Fitting a nanobody to a polyketide cyclase

A surface that mixes charged and oily side chains poses a chemical problem: a binder must cover the oily ones without stripping water from charges it cannot pair. This site on a polyketide cyclase from Alcaligenaceae set arginines and acidic residues on helices beside loops bearing leucine and phenylalanine. Nothing was tested at the bench; all structures and changes in binding were computed.

Target: MDSQTWAHQASRRIERSAKVVMDYMADLDALGRWSLGCFDTETVEPGLVVGTSLFDGGQTHVSVEILAEQGLIRYWVGSATQRTPRISAMVQPLDQNSCILIMLATRGADMDENRWLRLQRCHETELDLIQAQLHSAA

Starting nanobody: QVQLVESGGGLVQAGGSLRLSCVVSGSSNSIYIMGWYRQAPGKQRELVAAIFNRDSLYYVDSVKGRFTISKDNAKKTVYLQMNSLKPEDTADYFCNLLVYSGKLIRVWGQGTQVTVSS

The predicted pose of the binder on its target:
């Protein structure tokens, strides 16, 4: 049976400017310090990284699409030659020194309930990692 | 430096129970996931159960209702209670922590063997 939600949204208040948070979320080196599906990234070519999945040790490739006017980043995730935009981040300013970071994922048609639950737990934990790293930087 | 020591594995008949323990020692790094993985010969290592940093739990479908992950913060120990064991549960079981200390680090124990005979 499908879950009651077809999408997962999670958010955190970040005590850094929207610009700093947008830059951090778009930084593919930084991605390797928070992404549970793609940690310890290495650059394959400009704009493309490969990292390691926490869950099965497999390689995952990521590139980003920045929609600056919308405060939006789309993450293209998959192999070196074939990626899909499965996850998005949005940064909404609150004031000069704080913002809301939102991560959104939609459930794939063939994603079973356990895989979907795991993804949701990952995004909640990833937001905590992002917040911790951004708050510890001076 | 964080170190993990598993115990509690062994030989058990189908339908039986075992409790695995994982004692955590070392620095006070921030822990984001506490988990048990297993690996049968010739198979990929798979996540069996986890406690995420907000205390939400995850179980792979094949163990749901039979296995229970828990922690005791005072003893710095993570447990996996395994009931109604099946021969398919035979594997090396590994405790794993995901910690952040300037970078994202996975810490593994040495593993403990569980063998379920029919």
């Amino acid at each position: 049976m499908d879950s009651q939600t077809w999408a997962h949204q999670a958010s955190r208040r970040i005590e850094r400017s929207a610009k700093v948070v947008m830059d951090y979320m778009a930084d593919l080196d930084a991605l390797g310090r928070w992404s549970l599906g793609c940690f310890d990234t290495e650059t394959v070519e400009p704009g493309l990284v490969v990292g390691t999945s926490l869950f099965d040790g497999g390689q995952t490739h990521v590139s980003v699409e920045i929609l600056a006017e919308q405060g939006l980043i789309r993450y293209w995730v998959g192999s070196a030659t074939q990626r899909t935009p499965r996850i998005s981040a949005m940064v909404q300013p609150l004031d000069q020194n704080s913002c809301i970071l939102i991560m959104l994922a939609t459930r794939g048609a063939d994603m079973d309930e356990n895989r979907w639950l795991r993804l949701q737990r990952c995004h909640e934990t990833e937001l905590d990692l992002i917040q911790a790293q951004l708050h510890s930087a001076a | 430096q964080v170190q993990l020591v598993e115990s509690g594995g062994g030989l058990v008949q189908a339908g039986g129970s075992l409790r695995l323990s994982c004692v955590v020692s070392g620095s006070s790094n921030s822990i984001y996931i506490m988990g048990w993985y297993r690996q049968a010969p010739g198979k990929q290592r798979e996540l069996v159960a986890a406690i995420f940093n907000r205390d939400s739990l995850y179980y792979v479908d094949s163990v749901k209702g039979r296995f229970t992950i828990s922690k005791d913060n005072a003893k710095k120990t993570v447990y996996l209670q395994m009931n109604s064991l099946k021969p398919e549960d035979t594997a090396d079981y590994f405790c794993n922590l995901l910690v952040y200390s300037g970078k994202l680090i996975r810490v593994w124990g040495q593993g403990t063997q569980v063998t379920v005979s029919s």

Numbering runs sequentially along each chain, without an antibody scheme. Replacements were always in the binder, and the residues they touched belonged to the target. Each candidate was built from, and compared with, the running best, initially the starting nanobody.

The first candidate was p.Ile33Trp + p.Ser56Trp. Ile33 in CDR1 had touched the target's Leu36, and Ser56 in CDR2 its Arg121. The pair was predicted to bind worse and was dropped. Trp33 met Phe39, while Trp56 spread across Leu36, Leu54, Phe55, Arg118, Arg121 and Cys122. The binder shifted, pulling its Tyr32 off Thr125 and Asp128, so the added bulk probably came at the expense of existing contacts.

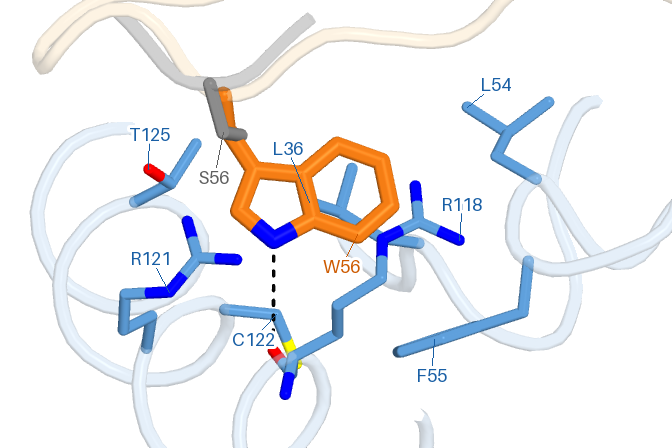
p.Ser56Trp near target Phe55, Arg118 and Arg121, with the old binder laid onto the new pose (old side chain gray, new orange, target blue). Only one of the repeated predictions is pictured each time, with dashes for its possible hydrogen bonds; only those that persist from model to model count as bonds in the text.

In p.Tyr58Glu + p.Tyr100His, the outgoing tyrosines had rested on Arg118 (from CDR2) and Gln133 (from CDR3), respectively. Predicted binding was about unchanged, and the running best stood. Glu58 formed salt bridges with Arg118 and Arg121, and His100 still reached Gln133. A gain and a loss may have cancelled, or neither mattered much.

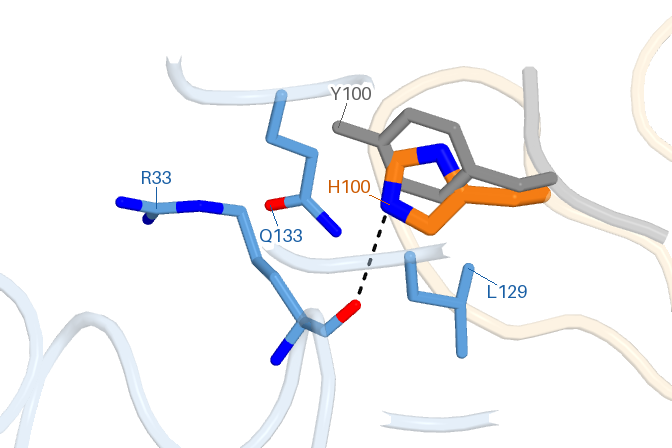
p.Tyr100His beside target Arg33, Leu129 and Gln133.

With p.Leu98Arg, a CDR3 leucine that lay against the target's Leu54 became charged. This was expected to hurt badly and was discarded. No reliable complex emerged, plausibly because a charge is costly to bury against a hydrophobic loop.

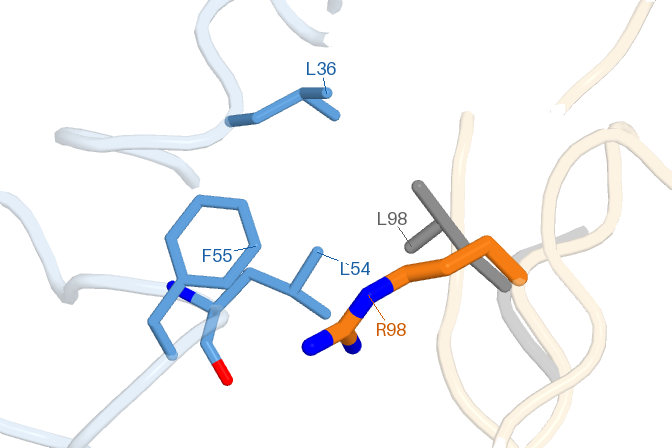
p.Leu98Arg laid onto the earlier pose, near target Leu36, Leu54 and Phe55.

Arg54 in the binder's CDR2 formed a salt bridge with Asp128 but also sat near the like charge of Arg12. The candidate p.Arg54Leu was predicted to bind far worse and was set aside. Its placement was uncertain; losing the bridge and putting an oily group among charges may both have contributed.

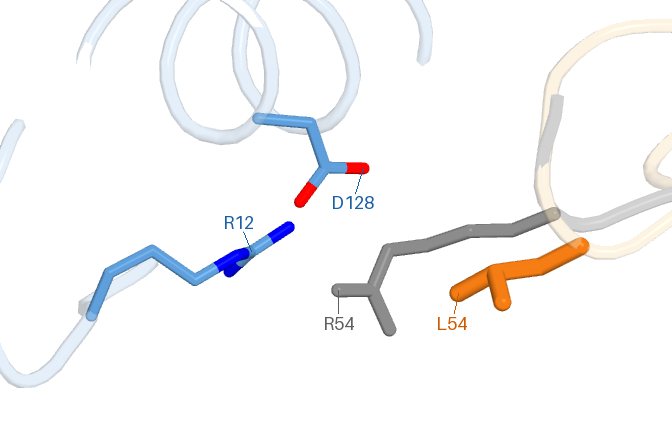
p.Arg54Leu laid onto the earlier pose, beside target Arg12 and Asp128.

Next door, p.Asn53Trp replaced an amide that hydrogen-bonded to Thr125 and Asp128. The replacement was expected to hurt severely, so Asn53 stayed. No dependable pose was found. A large indole probably could not fit where the small polar group had.

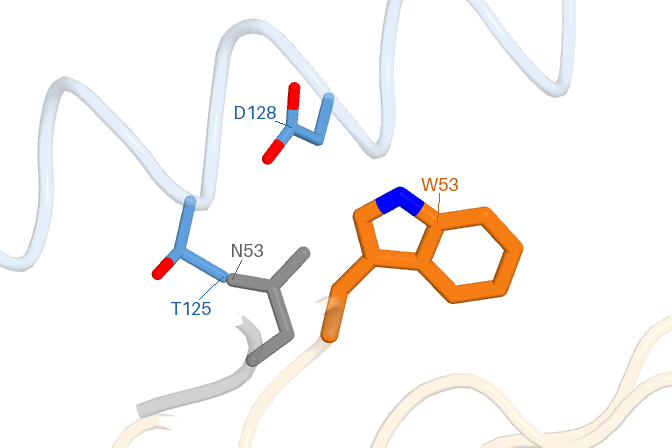
p.Asn53Trp with target Thr125 and Asp128.

The candidate p.Tyr100Asn removed the CDR3 ring resting on Gln133. It was predicted to bind much worse and was not kept. Asn100 only grazed Ala132, Gln133 and Ser136, and the binder's Tyr32 and Leu104 lost some of their packing. The short side chain seemed unable to cover this stretch of helix.

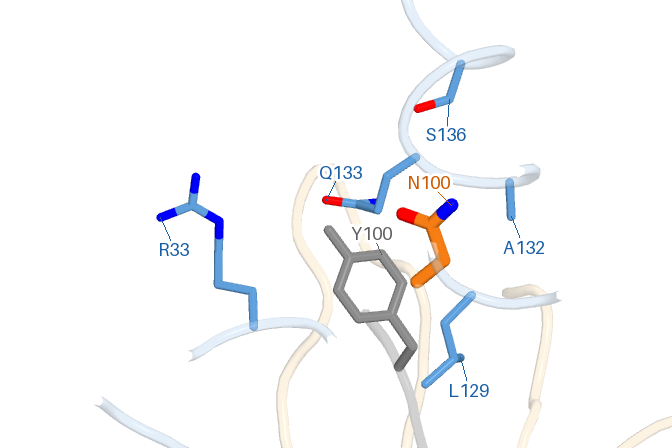
p.Tyr100Asn near target Ala132, Gln133 and Ser136.

In CDR1, p.Tyr32Gln exchanged a ring that lay across Thr125, Asp128 and Leu129. Predicted binding was worse, and the tyrosine remained. Gln32 held only Leu129, and the binder's Asn53 lost its hydrogen bond to Thr125. A flexible amide was probably a poor substitute for a broad, flat face.

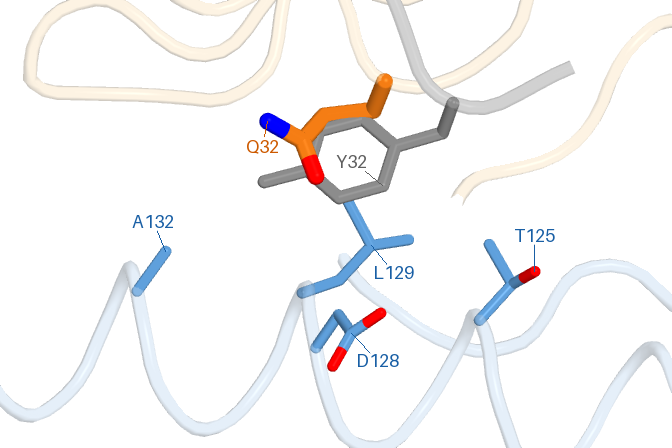
p.Tyr32Gln against target Thr125, Asp128 and Leu129.

The binder's contact with target Leu54 was revisited by p.Leu98Lys. This was expected to hurt greatly and was rejected. As with arginine, the binder could not be placed with confidence, strengthening the inference that this spot disfavored long, positive side chains.

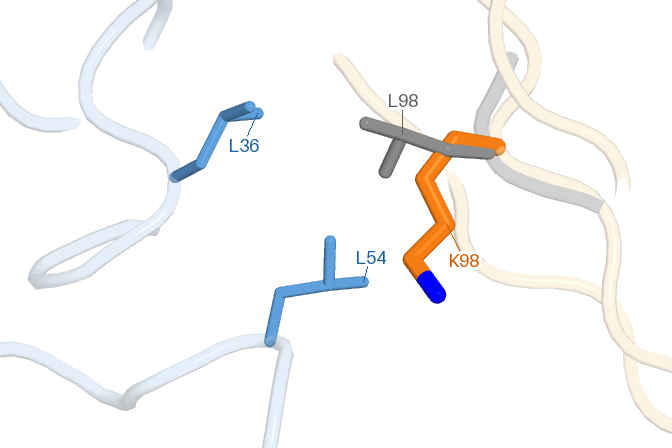
p.Leu98Lys laid onto the earlier pose, near target Leu36 and Leu54.

In p.Arg54Tyr + p.Leu57Gln, the old arginine had paired with Asp128, while Leu57 had only brushed Arg121. The candidate was predicted to bind far worse and went no further. It yielded no trustworthy pose. The earlier leucine result cast suspicion on position 54, although Gln57 was never tested alone.

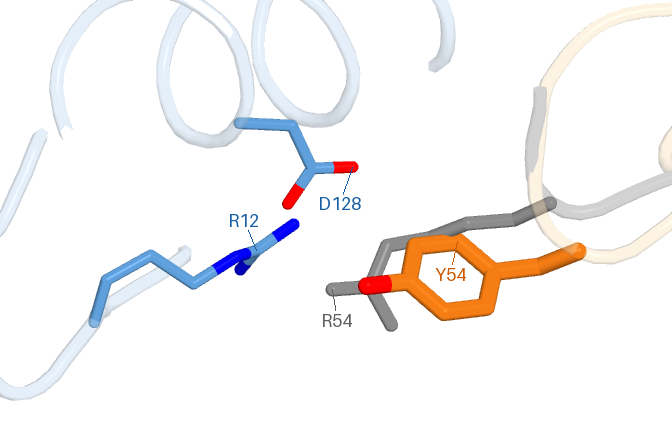
p.Arg54Tyr laid onto the earlier pose, beside target Arg12 and Asp128.

The candidate p.Tyr58Asp changed the CDR2 ring that leaned on Arg118. It was predicted to bind better and became the running best, so later candidates were built with Asp58. The carboxylate formed salt bridges with Arg118 and Arg121, a likely source of the gain. Glutamate had made the same bridges without net benefit; either its extra length suited the site less or the accompanying His100 masked a gain.

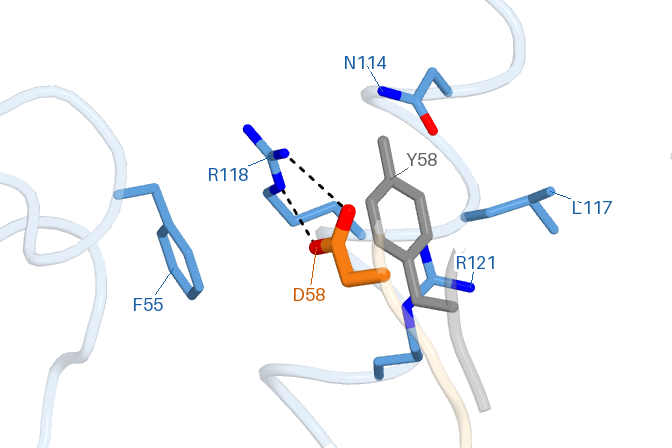
p.Tyr58Asp with target Phe55, Arg118 and Arg121.

Then came p.Tyr32Phe + p.Arg54Gly, altering the ring over Thr125, Asp128 and Leu129 and the arginine paired with Asp128. Together they were expected to hurt, and neither was retained. Phe32 preserved the packing, but Gly54 made no lasting contact, and the binder's Asn53 let go of Thr125. The missing bridge was the likelier cause. A pose survived here, perhaps because glycine intruded less than leucine or tyrosine, or because Asp58 now helped.

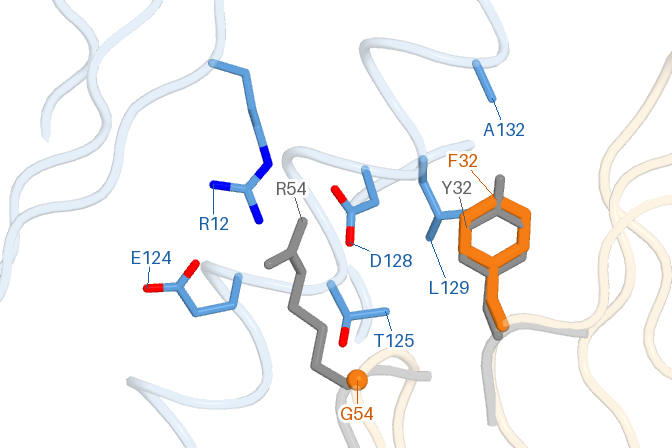
p.Tyr32Phe + p.Arg54Gly near target Arg12, Thr125, Asp128 and Leu129.

In the running best, CDR2's Phe52 nestled among Phe55, Arg121, Cys122 and Thr125. The candidate p.Phe52Leu was predicted to bind far worse and was abandoned. Leu52 reached only Arg121, and the binder's Asn53 again lost its hydrogen bond to Thr125. Leucine was apparently too small to bridge the target's loop and helix.

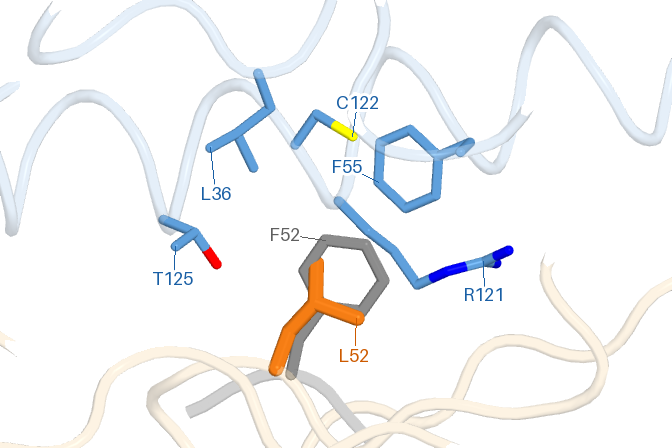
p.Phe52Leu among target Phe55, Arg121, Cys122 and Thr125.

With p.Asp58Met + p.Tyr100Leu, the binder gave up the acid paired with Arg118 and Arg121, and a tyrosine that now both touched Gln133 and hydrogen-bonded to Ser136. The pair was expected to hurt and was dropped. Met58 lay against Phe55 and Arg118, and Leu100 against Gln133. Greasy contact probably failed to repay the lost polar bonds, though the blame could not be divided.

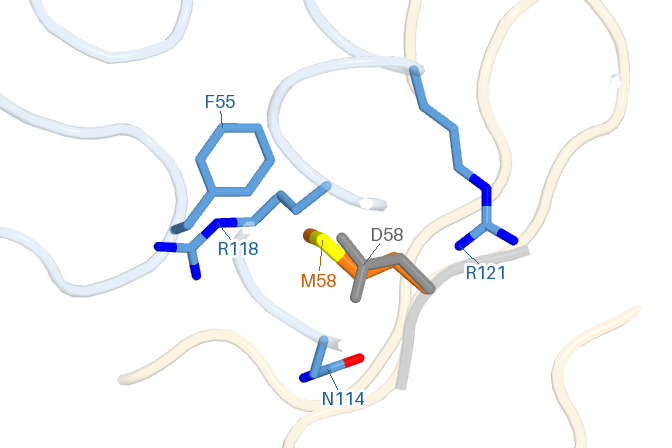
p.Asp58Met near target Phe55, Arg118 and Arg121.

The candidate p.Ser56Thr + p.Asp58Ser changed the serine touching Arg121 and the aspartate bridging Arg118 and Arg121. Predicted binding came out worse, leaving the running best in place. Thr56 hydrogen-bonded to Arg121, and Ser58 to the backbone of Leu54 and Phe55. The binder shifted, however, and its framework residues Tyr37 and Leu47 lost their own bonds to that backbone. The new bonds seemingly did not make up for these and the salt bridges.

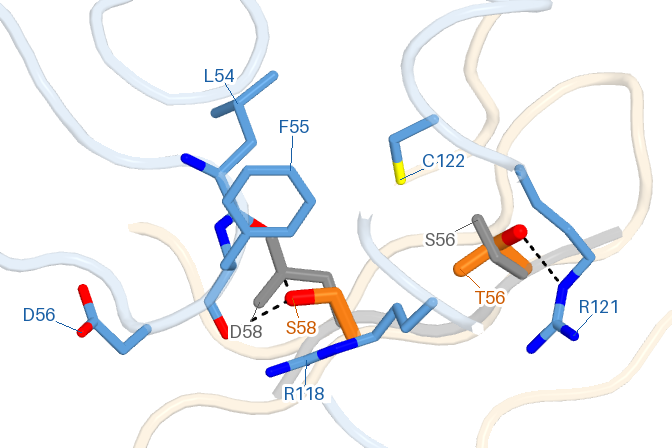
p.Ser56Thr + p.Asp58Ser near target Leu54, Phe55, Arg118 and Arg121, with the old binder laid onto the new pose.

A larger ring, p.Phe52Trp, went into the space bounded by Phe55, Arg121, Cys122 and Thr125. It was expected neither to help nor to hurt appreciably, so Phe52 stayed. Trp52 kept Arg121 and Cys122. The binder's Ser56 gained a hydrogen bond to Arg121, while its Tyr37 and Leu47 lost theirs, suggesting a roughly even trade.

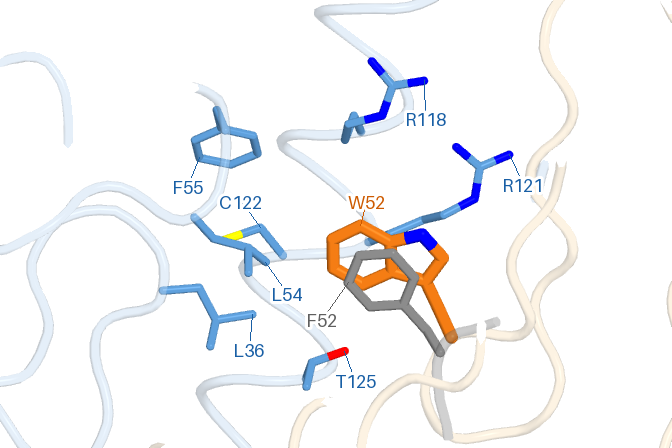
p.Phe52Trp among target Phe55, Arg121, Cys122 and Thr125.

The replacement p.Asp58Asn kept the shape of the residue bridging Arg118 and Arg121 but removed its charge. It was predicted to bind worse and was not adopted. Asn58 hydrogen-bonded to Arg118 and touched Phe55, yet the binder shifted and lost the same framework bonds. This close comparison was the clearest evidence that the charge itself mattered.

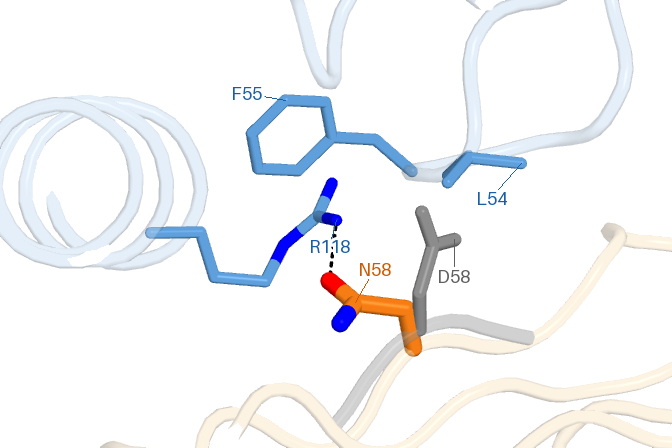
p.Asp58Asn near target Leu54, Phe55 and Arg118, with the old binder laid onto the new pose.

In CDR3, p.Lys103Glu + p.Leu104Val changed a lysine with no stable target contact and a leucine touching Phe39 and Leu129. The pair was expected to help and became the running best. Val104 kept those partners and added Gln133, and the binder's Tyr100 settled against Ser136. Glu103 made no lasting contact. A snugger fit or the altered overall charge could have been responsible, but neither replacement was tested alone.

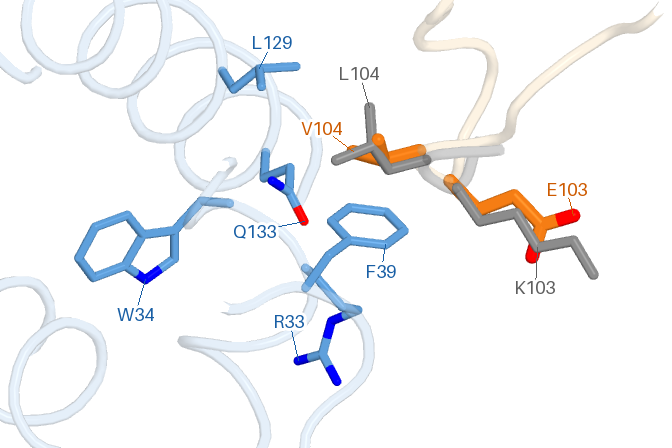
p.Lys103Glu + p.Leu104Val near target Phe39, Leu129 and Gln133.

The best design overall was therefore p.Tyr58Asp + p.Lys103Glu + p.Leu104Val. It had a confidently modelled interface and was predicted to bind far better than the starting nanobody.

Final nanobody: QVQLVESGGGLVQAGGSLRLSCVVSGSSNSIYIMGWYRQAPGKQRELVAAIFNRDSLDYVDSVKGRFTISKDNAKKTVYLQMNSLKPEDTADYFCNLLVYSGEVIRVWGQGTQVTVSS

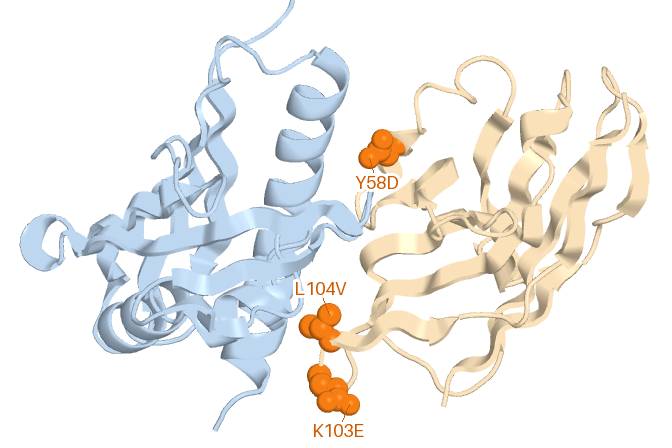
The final complex, with the target pale blue, the binder pale orange and side chains differing from the start as orange spheres.

For this target, the predictions favored charges matched to their neighbors: a short acid at binder position 58 for Arg118 and Arg121, and Arg54 with the small polar Asn53 for Asp128 and Thr125. They favored aromatic rings at binder position 52, between the target's Phe55 and Cys122, and at positions 32 and 100, along the helix from Thr125 to Ser136. Compact hydrophobic residues suited binder positions 98 and 104, facing the target's Phe39, Leu54 and Leu129.

They argued against positive charge at binder position 98, neutralizing position 54 or 58, trading the rings for smaller nonaromatic side chains, and crowding in tryptophan at 53 or at 33 and 56 together. New contacts were a poor guide when the binder had to shift and surrender old ones to make them.